User: What chemical problem does this site on the Archease domain-containing protein from Encephalitozoon pose for a minibinder?

Target: MQGTSHTAMRATAGKSLESIEFLDHPADIQMHCTASSLPELYEVAIKGMMSCSVRISATDRRLGRVELSETSDEMNMVGLLTHFMDLMYGEGLVVTEAAVLLRNGLLVCDYAVTSGSRCQSLCEIKAVTLCGLRVFEEDGIFHLYCIFDV

Starting binder: MVEVKRDEEGLYVEAERFIIYWRPGETVGEDLNDPEEFTDEDVDLFFEAYWALKRAVEAEEAQ

A model of the two together, with the target as the first chain:
Amino acid sequence: MQGTSHTAMRATAGKSLESIEFLDHPADIQMHCTASSLPELYEVAIKGMMSCSVRISATDRRLGRVELSETSDEMNMVGLLTHFMDLMYGEGLVVTEAAVLLRNGLLVCDYAVTSGSRCQSLCEIKAVTLCGLRVFEEDGIFHLYCIFDV
Amino acid sequence: MVEVKRDEEGLYVEAERFIIYWRPGETVGEDLNDPEEFTDEDVDLFFEAYWALKRAVEAEEAQ
Repeated sequence: MQGTSHTAMRATAGKSLESIEFLDHPADIQMHCTASSLPELYEVAIKGMMSCSVRISATDRRLGRVELSETSDEMNMVGLLTHFMDLMYGEGLVVTEAAVLLRNGLLVCDYAVTSGSRCQSLCEIKAVTLCGLRVFEEDGIFHLYCIFDV
Repeated sequence: MVEVKRDEEGLYVEAERFIIYWRPGETVGEDLNDPEEFTDEDVDLFFEAYWALKRAVEAEEAQ
């Protein structure tokens, strides 16, 4: 691909009044997180996702716990972030604190939530995508790269 | 103002509405008293205690 054009691809679907265009859209958010340990990387990732999606007014918090045992660190990351997206968009609960432990193949997250009605939405995250998702350690530093579909 | 204590089974932090504890080879366990009634101050204390316990566990495992 030459990459020299942002011209939308246009398709005409059988009638003179109908058209389809595919346009360039720089809507995705890529997040890079670092931490000194894998449990901390999960905690930083939660903070990062929430910071781009909502401004939190943390009052009247309630504790919760979630446990995950996925096949990889990347899949645990997707599962954990998706859990908090589901709380926010499905139940109106916004995570304010989270602590993560990894033991014997089990990820345990103890967290606090508050009502989203007291929080200000910044942008809507539609999904944590698998595209470009990486969890790795380099020189004693843990890294996450992920892309949110917004 | 949390204090990490030791007993025969491991390390723990005890407060009015909870105890969190660690035993060697396990994750952190918790017993919560009426968690629906936690105030924001109880929640703050819970996470302060959780982080203090984790630091103590790391120090214990380093020696």

Model: It mixes oily and charged surfaces. The target's strands expose L63, A99 and L101 among basic R65 and R103 and acidic E97 and D110, with R61 on a loop and E43 on a helix. A binder has to cover the nonpolar groups while leaving nearby charges with water or a partner. All structures here are computed, and every binding outcome is judged from those models rather than measured.

User: Each step edits the parent, the best design so far. What does D44->A do in the binder's helix?

Model: It gives a poorer predicted binder. D44 forms a salt bridge with target R61, which alanine only grazes. Binder W51 gains a hydrogen bond to target E97, but binder D40 loses those to target T59 and D60. The bridge seems worth having, even with acidic E97 nearby.

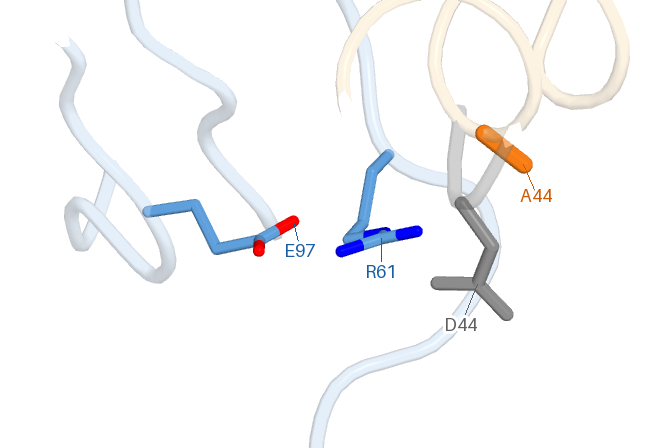
D44->A beside target R61 and E97, with the old side chain gray, the new one orange and target residues blue. The close-ups each come from a single predicted structure, whose polar contacts are dashed; the text follows the consensus of the predictions, so the two can differ.

User: And F47->H, in the same helix?

Model: Predicted binding is far weaker. F47 lies against target L63, E97, A99, D110, Y111 and A112. Histidine is smaller and more polar, and probably suits that pocket poorly, though the variant cannot be placed reliably enough to show its contacts.

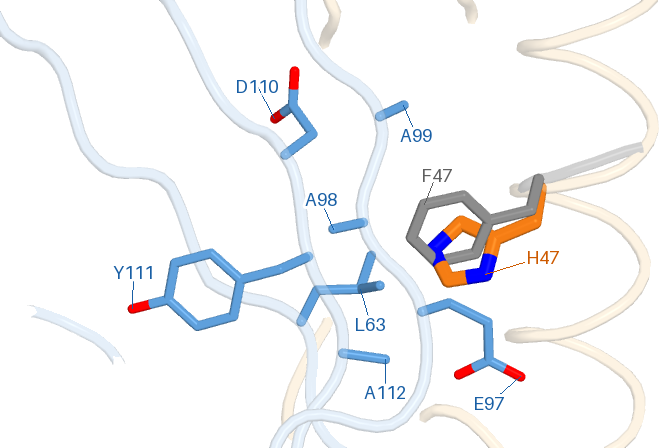
F47->H laid onto the parent's pose, with target L63, E97, A98, A99, D110, Y111 and A112.

User: What about Y50->W, a turn further along?

Model: This edit is expected to enhance affinity, and it joins the parent. Tyrosine covers target A99 and L101 and hydrogen-bonds to D110. Tryptophan does the same and also reaches V100. Its broader ring plausibly buries more surface, outweighing the loss of binder D40's hydrogen bond to target T59 and binder K54's contact with target L101.

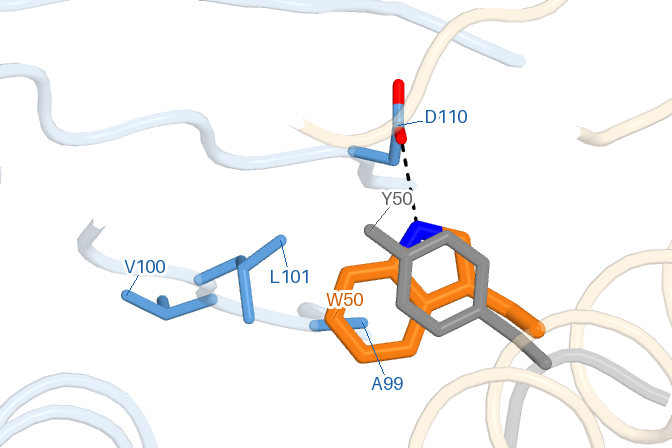
Y50->W with target A99, V100, L101 and D110.

User: How does F38->E fare, in the loop before the helix?

Model: It underperforms badly in silico. F38 rests against target L63, whereas the glutamate lies by target L101, with the binder docked differently. Trading an oily ring for a charge probably removes cover that favors the original arrangement.

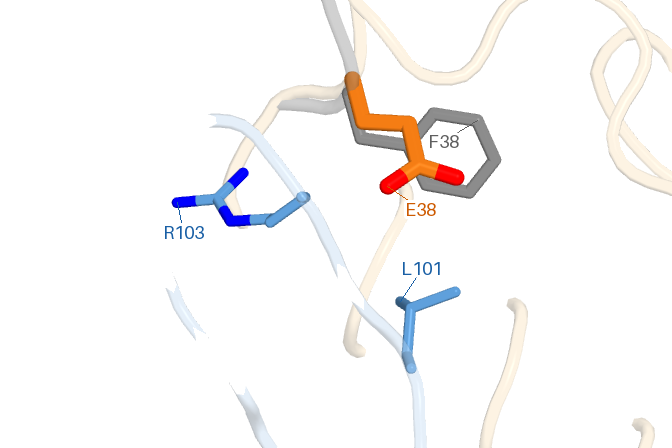
F38->E with target L101 and R103, the old binder laid onto the new pose.

User: What happens with F46->D in the helix?

Model: The variant is a much poorer predicted binder. In the parent, F46 touches target L63 and D110. No trustworthy arrangement emerges with aspartate, but it would offer the leucine little nonpolar surface and could repel D110.

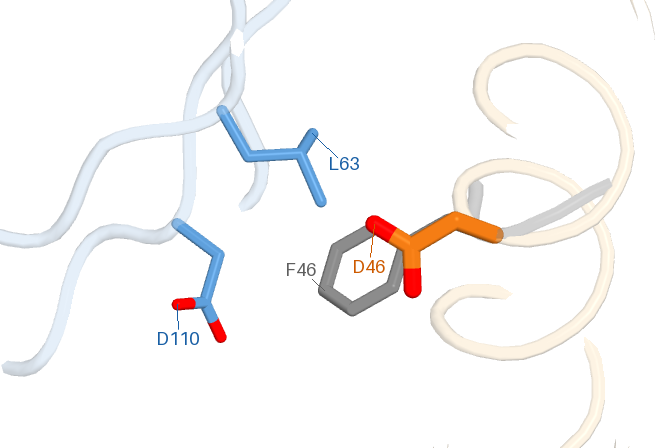
F46->D laid onto the parent's pose, with target L63 and D110.

User: Back at binder position 44, what does D44->S do?

Model: It is predicted to be harmful. The salt bridge to target R61 disappears, and serine finds no lasting partner. The binder moves, and its D40 loses some contact with target D60 and R61. Alanine and serine both fall short, suggesting that this position needs the negative charge.

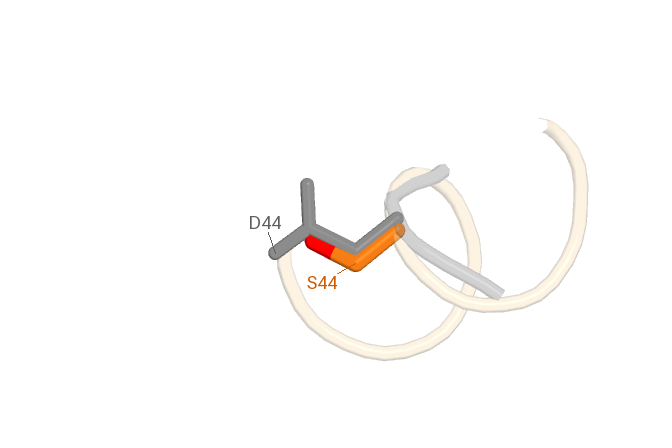
D44->S, with the old binder laid onto the new pose and no target residue close enough to draw.

User: And W50->F?

Model: Predicted binding is weaker. Phenylalanine still meets target A99, L101 and D110, but it neither reaches V100 nor hydrogen-bonds to D110. With tyrosine also behind tryptophan, the likely preference is for a broad ring that carries a hydrogen-bond donor.

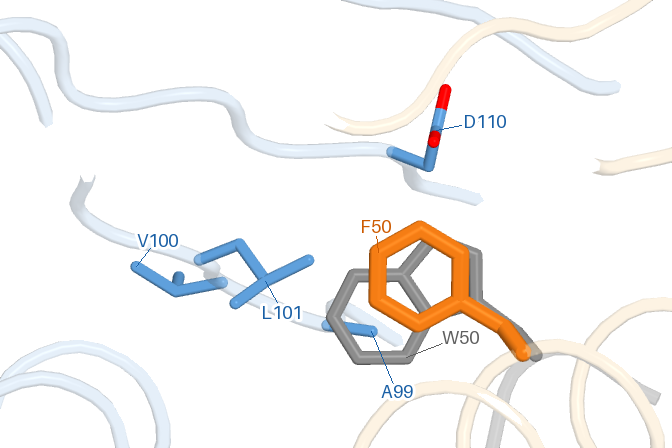
W50->F with target A99, V100, L101 and D110.

User: What comes of G29->K, in the binder's third strand?

Model: It is expected to reduce affinity. Glycine just brushes target R65. Lysine makes a hydrogen bond to target S36 and a salt bridge to target E40, but in a different docking arrangement. Those bonds apparently do not repay leaving the original fit.

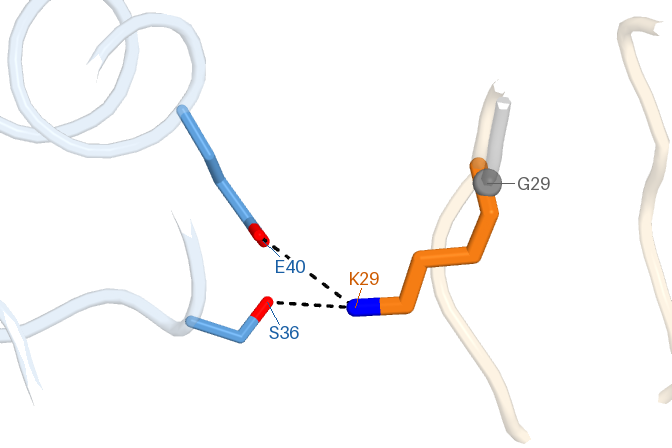
G29->K with target S36 and E40, the old binder laid onto the new pose.

User: How about V28->Y, in the adjoining loop?

Model: It is predicted to be harmless, with no gain either, so valine stays. Both residues touch target L101. The variant loses this position's backbone hydrogen bond to target R65, and binder G25, T27 and W50 lose contacts with target N104, V108 and V100, respectively. The contacts do not explain why this costs so little.

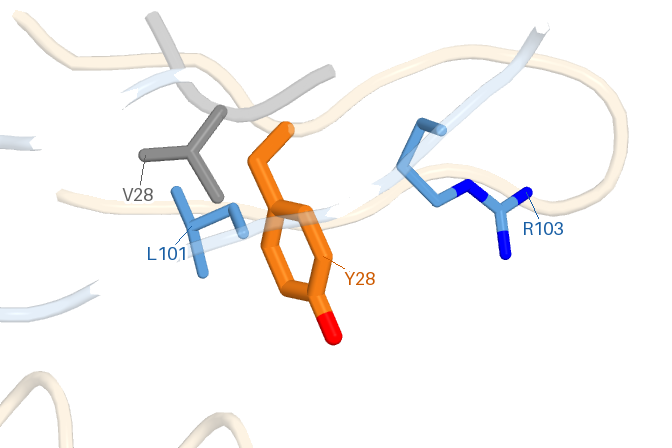
V28->Y with target L101 and R103.

User: What does W51->F do in the helix?

Model: It outperforms the parent in silico and is carried forward alongside W50. Both rings lie against target E43 and A99. The smaller one may fit more comfortably, but the unchanged contacts leave the reason open.

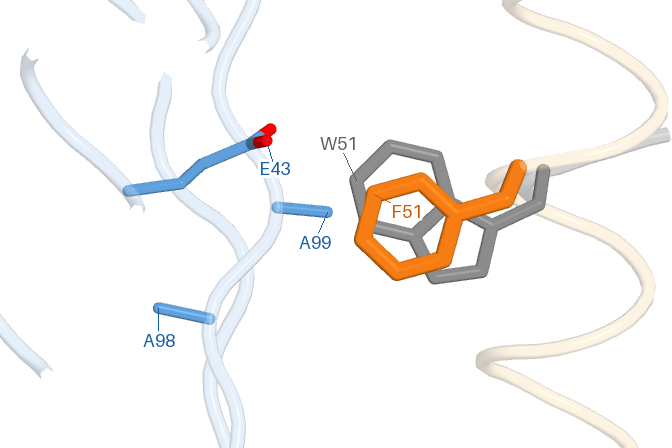
W51->F with target E43, A98 and A99.

User: And I19->L, in the binder's second strand?

Model: Predicted binding is essentially unchanged, and the parent keeps isoleucine. Neither residue makes a persistent contact with the target, so exchanging similar nonpolar side chains presumably leaves the interface alone.

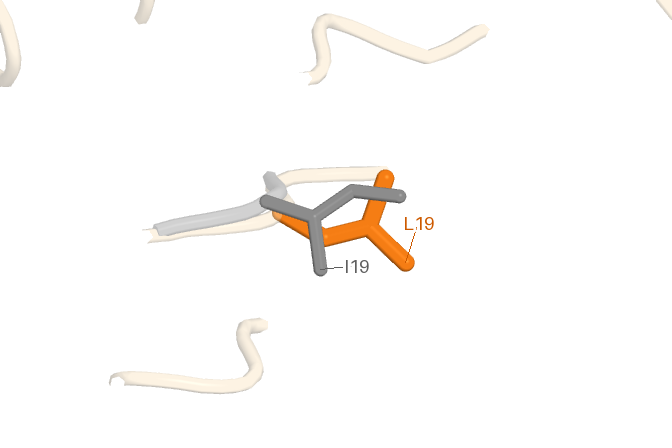
I19->L, with no target residue close enough to draw.

User: What is the effect of E30->G, in the third strand?

Model: The result is a poorer predicted binder. E30 forms a salt bridge with target R65 while sitting near acidic target D110. Glycine engages neither. The attraction probably outweighs the repulsion, and glycine may also loosen the strand.

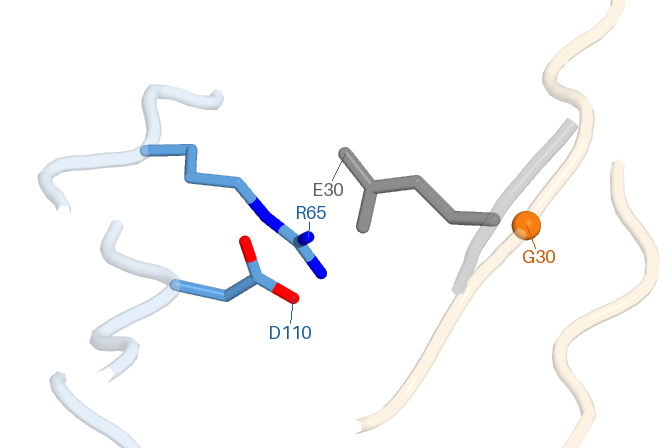
E30->G with target R65 and D110.

User: How does K54->R turn out, further along the helix?

Model: It is predicted to be helpful, and R54 enters the parent. Arginine keeps lysine's salt bridge to target E43 and its hydrogen bond to the backbone of target V100. It also touches target L101, which lysine no longer does in the parent. Its longer side chain and flat charged end plausibly serve both polar and nonpolar neighbors.

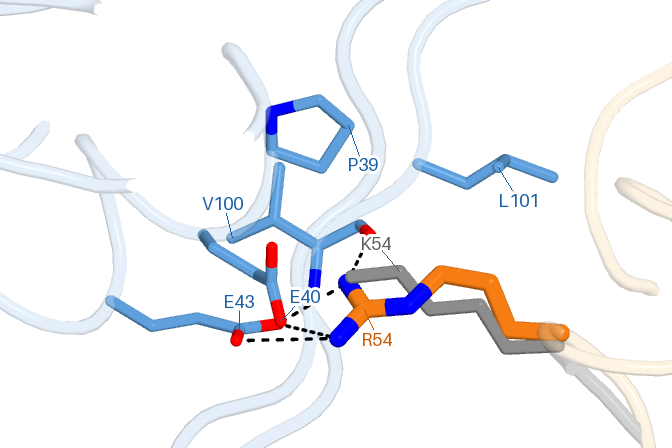
K54->R with target P39, E40, E43, V100 and L101.

User: What about E36->I, in the loop before the helix?

Model: This variant underperforms in silico. E36 makes a backbone hydrogen bond to target R62, which isoleucine merely skims. Binder V28 gains contact with target L101, but binder R54 loses it, and binder T27 leaves target L106. The branched side chain may alter the loop's shape.

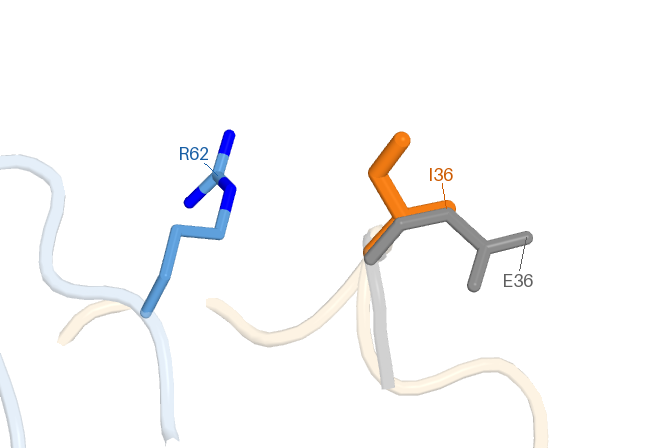
E36->I with target R62.

User: Returning to binder position 47, what does F47->I do?

Model: It is expected to reduce affinity sharply. The parent's ring nestles among target L63, E97, A98, A99, D110, Y111 and A112, while isoleucine only grazes E97. The binder slips, and its T27, E36 and D40 lose contacts with target R103, R62 and R61, respectively. Taken with histidine, this suggests that the pocket needs both a flat ring and nonpolar character.

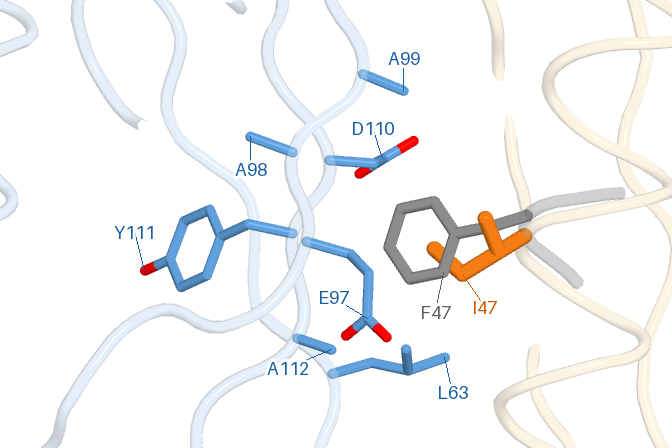
F47->I with target L63, E97, A98, A99, D110, Y111 and A112.

User: And L32->K, in the third strand?

Model: Predicted binding is much weaker. Lysine touches target L63 just as leucine does. Binder V28 gains contact with target L101, while binder E36 loses its backbone hydrogen bond to target R62. These modest changes hardly explain so large a drop, though a positive charge may sit badly by an oily patch flanked by arginines.

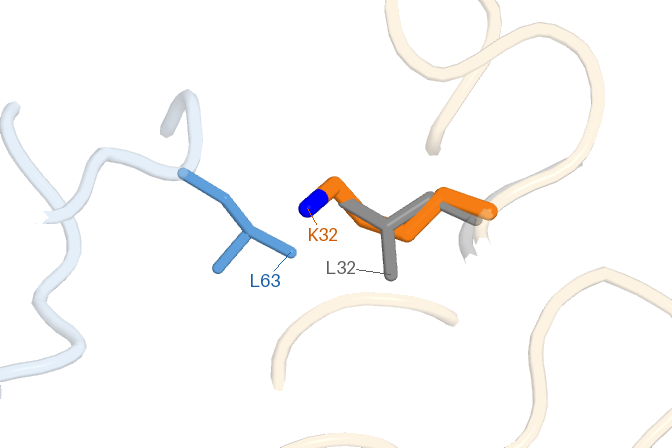
L32->K with target L63.

User: Which design comes out best overall?

Model: The one carrying Y50->W/W51->F/K54->R. It is a far better predicted binder than the start, and its interface is modelled with confidence.

Final binder: MVEVKRDEEGLYVEAERFIIYWRPGETVGEDLNDPEEFTDEDVDLFFEAWFALRRAVEAEEAQ

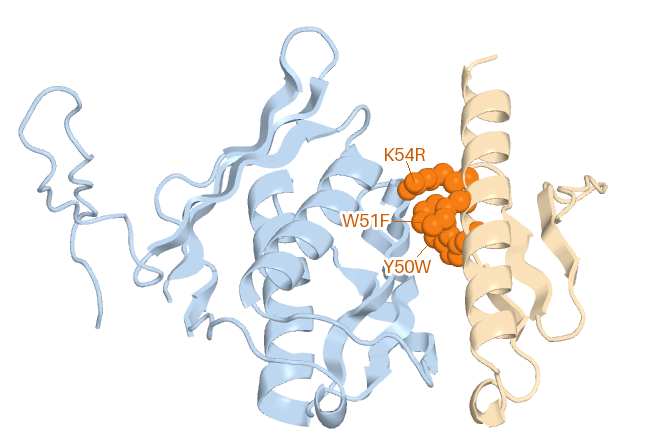
The whole final complex, with the target pale blue, the binder pale orange and side chains that differ from the start as orange spheres.

User: So what does this target want from a binder?

Model: The predictions favor a nonpolar center edged with matched charges. Binder L32, F38, F46 and F47 cover target L63, and F47 also fills the pocket by target A99 and Y111. Along the target's A99 to L101 stretch, they favor tryptophan at binder position 50, which also hydrogen-bonds to target D110, and phenylalanine over tryptophan at 51.

Around that center, the models prefer arginine at binder position 54, facing target E43, and acids at 30 and 44, facing target R65 and R61. Glutamate at binder position 36 is favored over isoleucine. Binder D40 and E61 also pair with target R61 and R103, though no step tests them, while binder positions 19 and 28 tolerate the substitutions tried.

The predictions argue against removing the acids at binder positions 30 and 44 or putting lysine at 29, and most strongly against replacing F47 or bringing charge into the binder's nonpolar cover over target L63.